# Nanobody substitutions against P53 and DNA damage-regulated protein 1

Target sequence: MENHQKISSILYEVKLKESQIRSVKNDISRLKDEVENLKLEEMWCYDPTGKRIVPTAEEQAAEISQNLAEYPHLVEDTVKALLQKKLDLQNDLDELRQKSSEIDPFS

Starting nanobody (VHH) sequence: QVQLQESGGGLVQAGGSLRLSCAASGSSSTIFLMGWYRQAPGKQREFVAISLPSSEAYAGSVKGRFTISRDNAKNTVYLQMNSLEPEDTAVYYCNVKHDRRPYWGQGTQVTVSA

In silico complex, binder last:
């Protein structure tokens, strides 16, 4: 009676897992880009001779340098945890696909 | 300009539960990265949990026991800590990333007695 409904339910769950995996991938990419942008922002504080480009920006440059000392470590921790979540989601997805492949849609 | 207000720490016996809260003020937009770190006496500060708008992740030592959640309308993050162990004793720090800057709370003490 209900094999096509079981398959449809599993396919819905597959879509949810795929969406969650995309969100995790996007979050990882965004975090890595933010670290790169912070490095670029620090470079903008100095001319090629190492002198500050804007004297009144000393507090901004010091804040950016302090963030560079700290923020990449926070991102590394977060990315490691997100990669594990992605692995868990992929394992869930593989199990759902296996269940779907074992169901005869014409029973 | 983001200011953090932590609450919910205290003394609890092993096996007990606590819920930490951290409210962020001074931002007109949803904060992307909100989370918790902790530091035990004589140890380095370590990652506990992180919340993004649609994702969350945990350190292995707390996975399955701690749950992070957020209320985006209040820019508030929560940490539900269950099955607490003496090794969870630490100062817990709220951490928020906004405008590519990290912000830290003052910390709240969690003490788990045997």
């Amino acid at each position: 009676m209900e094999n096509h409904q079981k398959i449809s339910s599993i396919l819905y769950e597959v879509k949810l897992k795929e969406s969650q995996i995309r969100s995790v991938k996007n979050d990882i990419s965004r975090l890595k880009d933010e670290v790169e942008n912070l490095k670029l922002e620090e470079m903008w504080c100095y001319d090629p001779t190492g002198k500050r480009i804007v004297p009144t920006a000393e507090e901004q440059a010091a804040e950016i340098s302090q963030n560079l000392a700290e923020y990449p470590h926070l991102v590394e921790d977060t990315v490691k945890a997100l990669l594990q979540k992605k692995l868990d989601l992929q394992n869930d997805l593989d199990e759902l696909r296996q269940k779907s492949s074992e169901i005869d849609p014409f029973s | 300009q983001v200011q953090l207000q932590e609450s919910g720490g205290g003394l609890v016996q092993a096996g007990g539960s606590l819920r930490l809260s951290c409210a962020a003020s001074g931002s007109s937009s949803t904060i992307f990265l909100m989370g918790w770190y902790r530091q035990a006496p004589g140890k380095q500060r370590e990652f506990v949990a992180i919340s993004l708008p649609s994702s969350e992740a945990y350190a292995g030592s707390v996975k399955g026991r701690f749950t992070i959640s957020r209320d985006n309308a209040k820019n508030t993050v929560y940490l539900q800590m269950n099955s607490l162990e003496p090794e969870d004793t630490a100062v817990y720090y709220c951490n928020v990333k906004h405008d590519r800057r990290p912000y830290w709370g003052q910390g709240t003490q969690v003490t788990v007695s045997a």

The target was P53 and DNA damage-regulated protein 1 from Plakobranchidae, possibly a single domain of it. Residues are numbered sequentially along each chain, with no antibody numbering scheme. Structures and outcomes alike were computed rather than measured, so everything said about binding is a prediction.

The site lay on two helical stretches of the target, S23 to E41 and E63 to D88. The nanobody's CDR1 met target R30 and L31, CDR2 reached from D27 across T78 and L82 to K85, and CDR3 faced E34, E41, E63, N67 and Y71. Framework residues covered target E70, L74, D77 and A81. Each step made one substitution in the incumbent, the best design so far, and was compared with it.

## Step 1: S54→N

Nanobody S54, in CDR2, only grazed target S23. Under S54→N, predicted binding to the target was essentially unaffected. The asparagine brushed S23 and D27. Elsewhere, nanobody L52 gained contact with target L31 and R101 with N67, while framework R45 lost its salt bridge to E70. Exchanging small polar residues at the rim probably mattered little, and the starting design remained the incumbent.

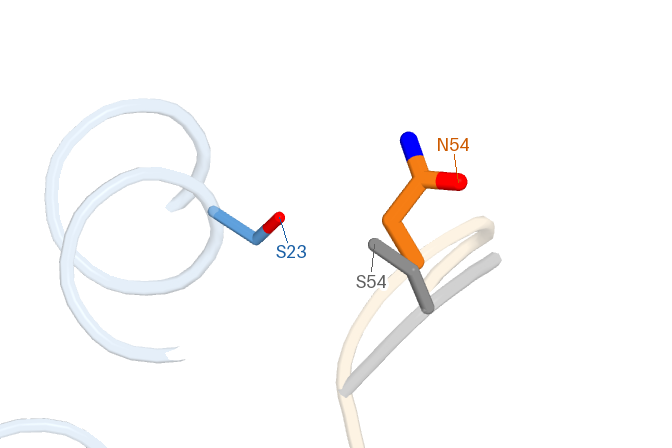
S54→N beside target S23, with the old side chain in gray, the new one in orange and the target in blue. These views use one predicted model apiece and draw its polar contacts as dashes; a bond that most other predictions lack is treated as absent in the text.

## Step 2: I50→V

Nanobody I50, in CDR2, rested against target T78. As a result of I50→V, a large amount of predicted affinity was gained. Valine kept the T78 contact, while nanobody Y37 settled against target D77 and P102 against E70. Valine is branched like isoleucine but one carbon smaller, which may have let the surrounding surface sit closer to the helix. V50 was carried forward.

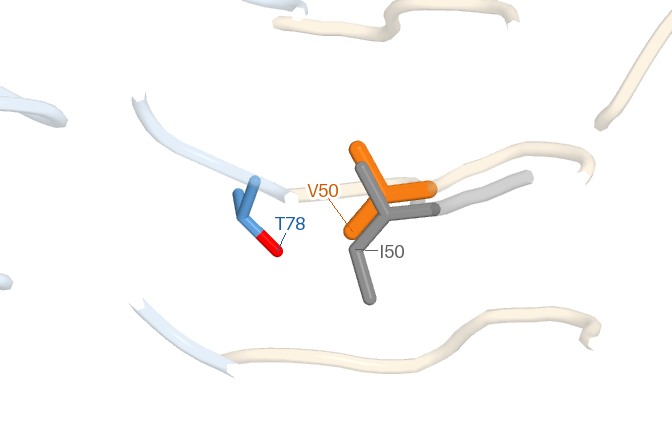
I50→V beside target T78.

## Step 3: R100→G

Nanobody R100, in CDR3, lay against target E34 and formed a salt bridge with E41. R100→G was predicted to be unfavorable for binding. Glycine made only glancing contact with L38 and N67. Removing the side chain took away both reach and a positive charge facing acidic residues, the likely cost, so R100 stayed.

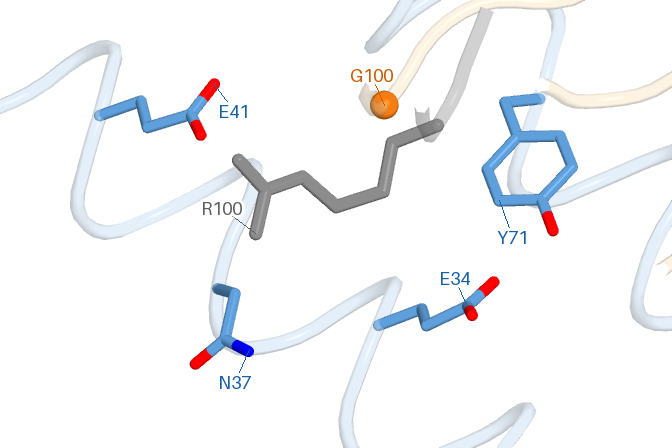
R100→G with target E34, N37, E41 and Y71.

## Step 4: F32→R

Nanobody F32, in CDR1, leaned on target R30 and L31. Under F32→R, computed affinity for the target held about steady. The arginine gave up that packing and put its positive charge near that of R30. Both changes would normally carry a cost, so the contacts did not explain the tolerance. The incumbent kept F32.

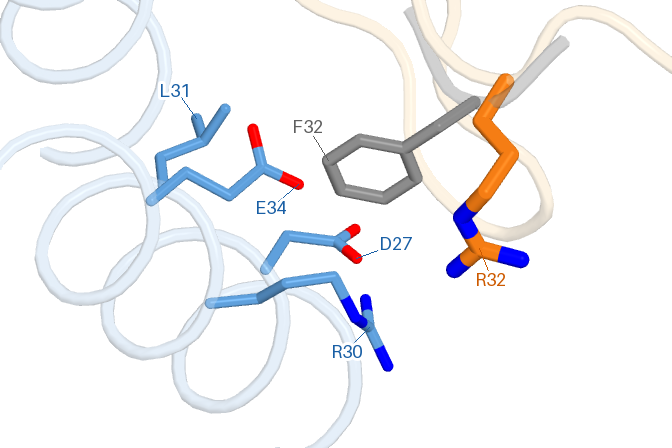
F32→R with target D27, R30, L31 and E34.

## Step 5: S54→N

With V50 in place, nanobody S54 lightly touched target S23 and D27. Under S54→N, modelled binding was again about the same. Asparagine skimmed only S23, apparently adding nothing useful in this background either, and was not adopted.

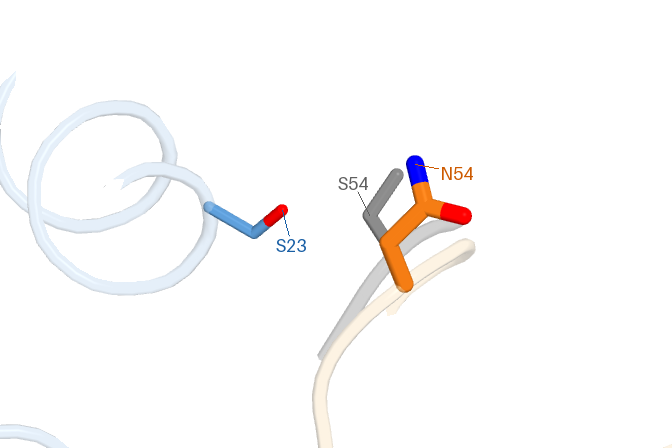
S54→N next to target S23.

## Step 6: V50→N

Nanobody V50 sat against target T78. As a result of V50→N, predicted affinity was lost. Asparagine hydrogen-bonded to T78, and nanobody S55 gained a backbone hydrogen bond with target D27. However, framework Y37 exchanged its packing and hydrogen bond with target D77 for a bond to the L74 backbone, and F47 came away from A81.

The new polar contacts apparently did not repay the disturbed framework packing. Together with step 2, this suggested that position 50 suited a side chain that was both small and nonpolar. V50 was retained.

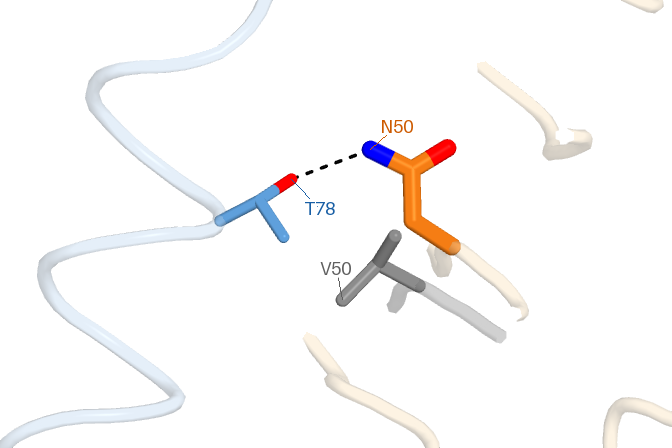
V50→N beside target T78.

## Step 7: R101→I

Nanobody R101, in CDR3, lay along target E63 and formed a salt bridge with it. R101→I was unfavorable for predicted binding. Isoleucine made only faint contact with E63 and N67. A shorter, uncharged side chain was probably a poor partner for this polar patch, and the incumbent stood.

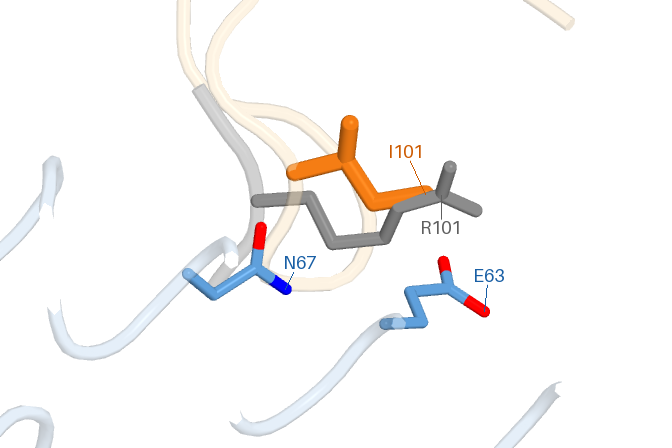
R101→I with target E63 and N67.

## Step 8: N95→L

Nanobody N95, at the base of CDR3, scarcely reached target L74. Under N95→L, predicted affinity for the target went up. Leucine packed against L74, plausibly because a hydrocarbon side chain matched it better than a polar amide of similar size. Nanobody S55 also gained a backbone hydrogen bond with target D27, although R101 lost its salt bridge to E63. L95 joined V50 in the incumbent.

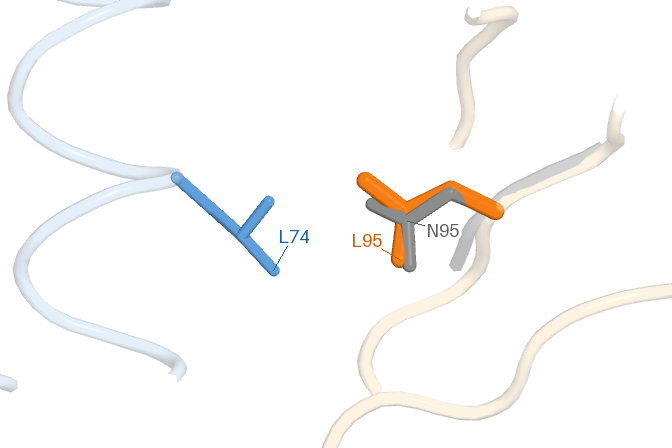
N95→L beside target L74.

## Step 9: R100→Y

Nanobody R100 now had a salt bridge to target E41 and a backbone hydrogen bond with N67. Under R100→Y, computed binding was worse. Tyrosine lay against E34 but kept neither interaction. Since a large aromatic residue fell short as glycine had, bulk alone seemed unable to replace arginine's charge and flexible reach. R100 was kept.

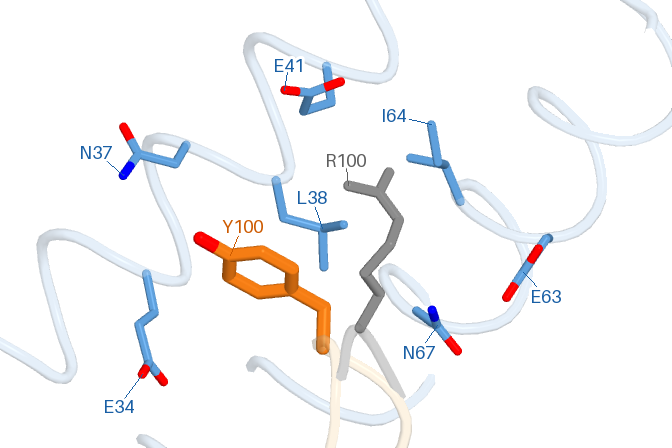
R100→Y with target E34, N37, L38, E41, E63, I64 and N67.

## Step 10: Y58→F

Nanobody Y58, in CDR2, made marginal contact with target A81. As a result of Y58→F, predicted affinity was neither clearly gained nor lost. Phenylalanine was just as distant a neighbor of A81, though nanobody S55 came to rest on target V24. The tyrosine hydroxyl seemed to contribute little, and the incumbent was unchanged.

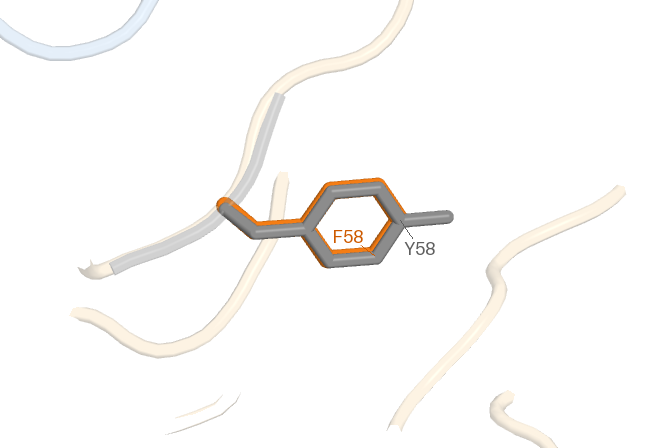
Y58→F, with no target residue close enough to be drawn.

## Step 11: L52→T

Nanobody L52, in CDR2, bridged target D27 and L82. L52→T was roughly neutral for modelled binding. Threonine lost L82 but stayed against D27 and hydrogen-bonded to it, as did nanobody S54, while S55 lost its backbone bond there. In CDR1, F32 shifted from target E34 to D27, and L33 met L31. The gains and losses may have cancelled out. L52 remained.

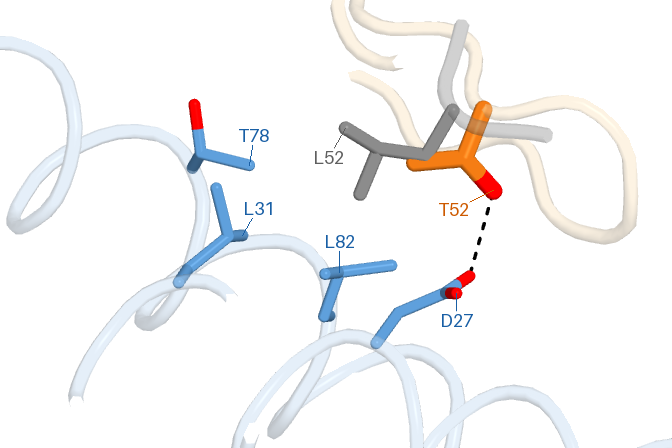
L52→T with target D27, L31, T78 and L82.

## Step 12: S54→I

Nanobody S54 sat at the fringe of target S23 and D27. Under S54→I, predicted affinity went down. Isoleucine packed against S23, so the added contact did not itself account for the decline. Given that asparagine had been tolerated, a branched, nonpolar side chain may have been ill suited to this polar edge. The substitution was dropped.

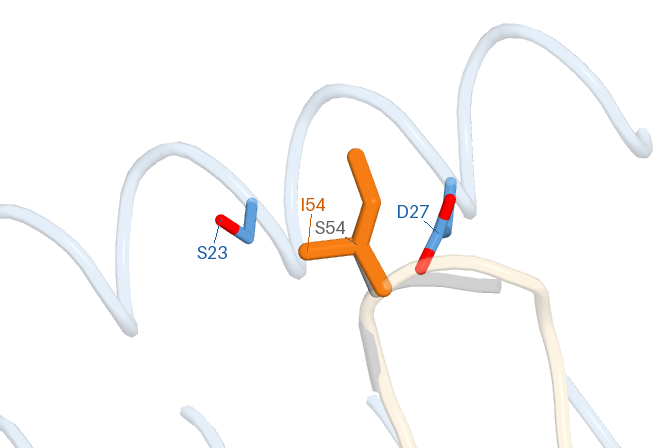
S54→I with target S23 and D27.

## Step 13: R101→T

In this incumbent, nanobody R101 rested on target E63 without a salt bridge. Under R101→T, binding was predicted to be worse. Threonine hydrogen-bonded to E63, but neighboring P102 lost its contact with target E70. Arginine's length and overall attraction to the acidic surface may have helped to position the loop even without a direct ion pair. R101 stayed.

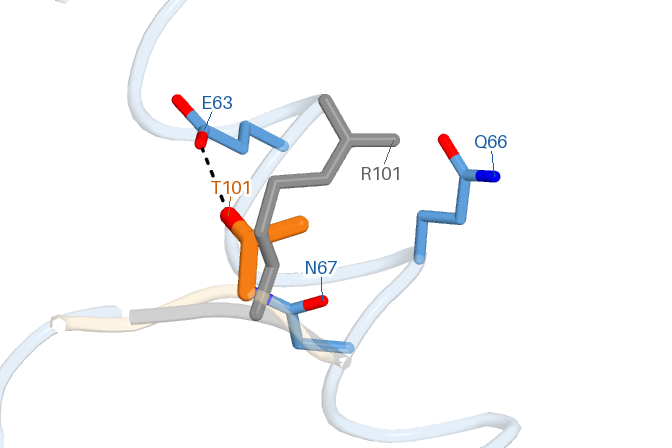
R101→T with target E63, Q66 and N67.

## Step 14: K97→L

Nanobody K97, in CDR3, formed a salt bridge with target E34 and lay against Y71. As a result of K97→L, computed affinity was gained. Leucine gave up the salt bridge, kept Y71 and added L74, the residue that L95 already touched. Elsewhere, nanobody L33 gained contact with target T78, L52 with L31 and S54 with S23. R100 lost its backbone bond with N67, and P102 moved off E70 and L74.

Covering the hydrophobic patch at Y71 and L74 was probably worth more than the ion pair. The incumbent now carried I50→V + N95→L + K97→L.

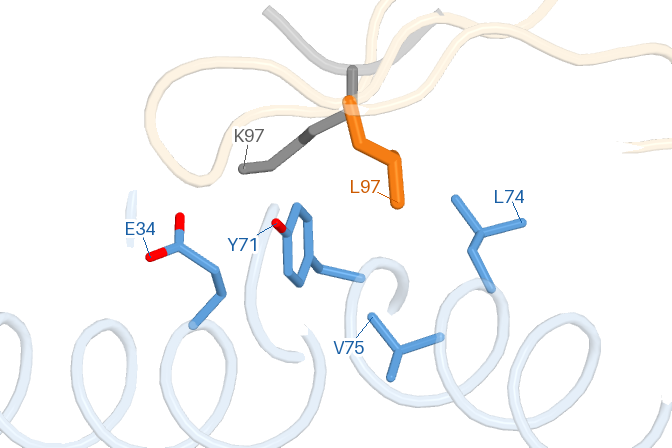
K97→L with target E34, Y71, L74 and V75.

## Step 15: L52→E

Nanobody L52 now nestled among target D27, L31 and L82. L52→E was predicted to be unfavorable for binding. Glutamate formed a salt bridge with R30, but left both leucines and pressed a negative charge against D27. Nanobody F32 lost target L31 and E34, and S54 lost its backbone bond with D27, although L33 gained L31 and P102 regained E70 and L74.

Threonine had also lost L82 with no clear penalty, which pointed to the added negative charge as the likelier problem. L52 was retained.

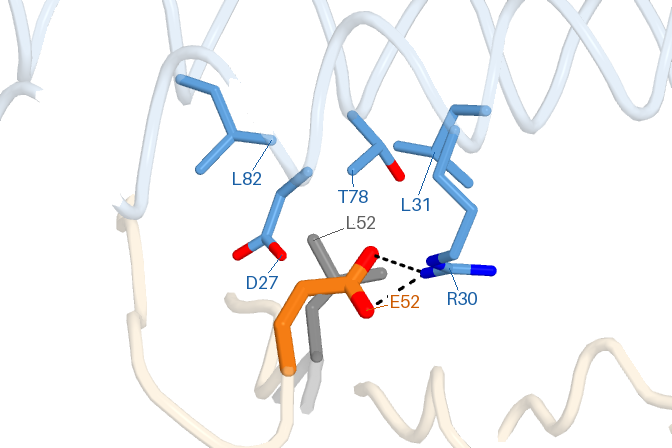
L52→E with target D27, R30, L31, T78 and L82.

## Step 16: R100→G

Nanobody R100 by now stretched along target E34, N37 and L38, with salt bridges to E34 and E41. Under R100→G, modelled affinity went down, as it had in step 3. Glycine merely brushed E34, L38 and Y71, while nanobody L52 lost target L31 and W104 lost L74. With K97 gone, arginine had supplied the remaining salt bridge to E34, another likely reason for its value. It stayed in the incumbent.

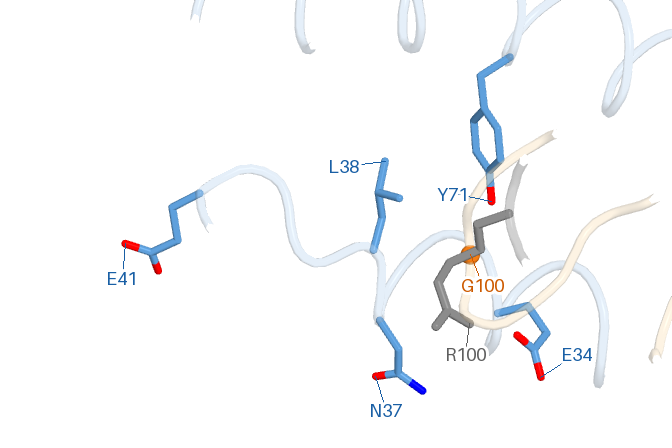
R100→G with target E34, N37, L38, E41 and Y71.

## Step 17: Y58→V

Nanobody Y58 still only skirted target A81. Under Y58→V, predicted binding was largely unaffected. Valine had no consistent contact with the target, and adjacent A57 lost its contact with target L82. Like the hydroxyl, the aromatic ring appeared dispensable at this peripheral position. The incumbent kept Y58.

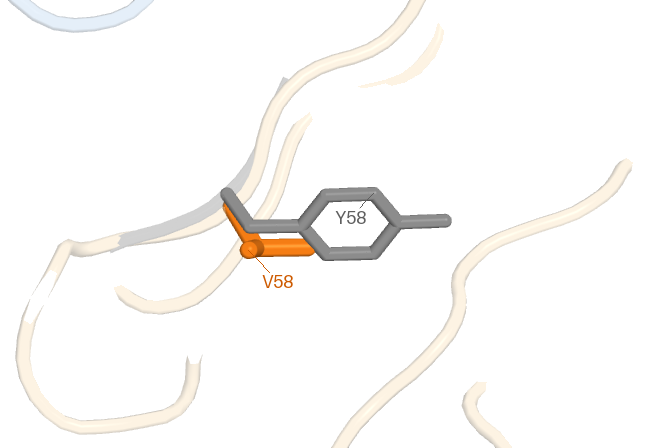
Y58→V, with no target residue near enough to be shown.

## Step 18: R101→G

Nanobody R101 once more lay against target E63 with a salt bridge. As a result of R101→G, predicted affinity was lost. Glycine only grazed Y71. Nanobody R100 also lost its packing and salt bridge with target E34, and L52 lost L31. This suggested that R101 supported the placement of CDR3 as well as meeting E63. The substitution was not kept.

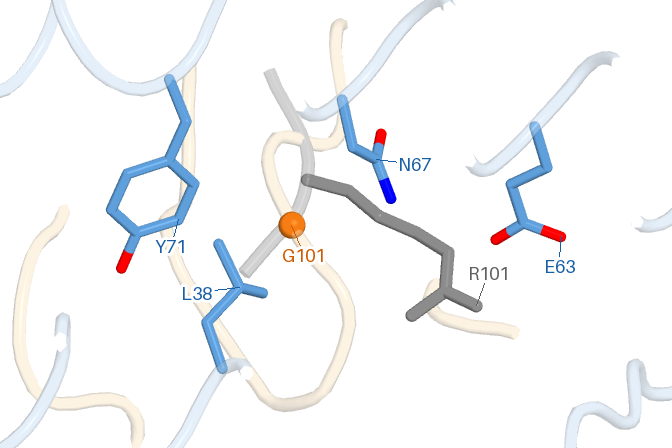
R101→G with target L38, E63, N67 and Y71.

## Final design: I50→V + N95→L + K97→L

Final nanobody sequence: QVQLQESGGGLVQAGGSLRLSCAASGSSSTIFLMGWYRQAPGKQREFVAVSLPSSEAYAGSVKGRFTISRDNAKNTVYLQMNSLEPEDTAVYYCLVLHDRRPYWGQGTQVTVSA

The best design was the incumbent established in step 14. It was predicted to bind far better than the starting nanobody, and its interface was modelled with confidence.

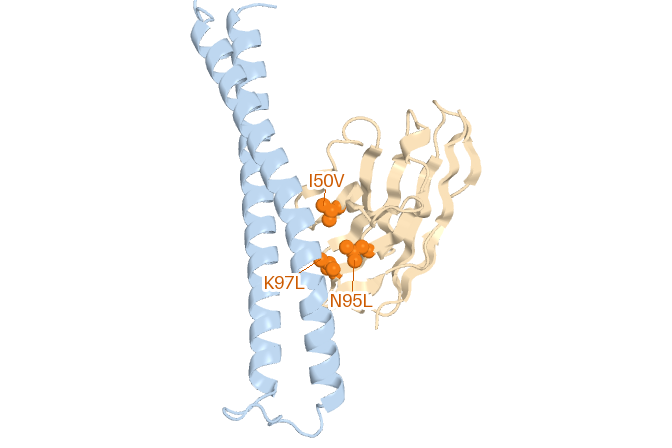
The final complex, with the target in pale blue, the nanobody in pale orange and the side chains of I50→V + N95→L + K97→L as orange spheres.

## What the target wanted from a binder

The predictions favored a close, nonpolar fit along target Y71, L74 and T78. Valine at nanobody position 50, facing T78, gave the largest gain and outperformed both the bigger isoleucine and the polar asparagine. Leucine was favored at 95 against L74, and at 97 against Y71 and L74, even at the price of a salt bridge. Framework Y37, F47 and W104 surrounded this core, and E56 and K63 paired with target K85 and D88, but none of these was varied.

Beside the core, the predictions favored long, positively charged side chains: R100 for target E34 and E41, and R101 for E63. Every replacement tried at either position weakened predicted binding, though all were uncharged, so charge and shape were not separated.

There was more latitude at nanobody 32, which tolerated arginine, and 58, which tolerated phenylalanine and valine. Position 52 accepted leucine or threonine, and 54 serine or asparagine. The predictions argued against negative charge at 52 next to target D27, a branched hydrophobic residue at 54, and adding a hydrogen bond at the expense of packing around position 50.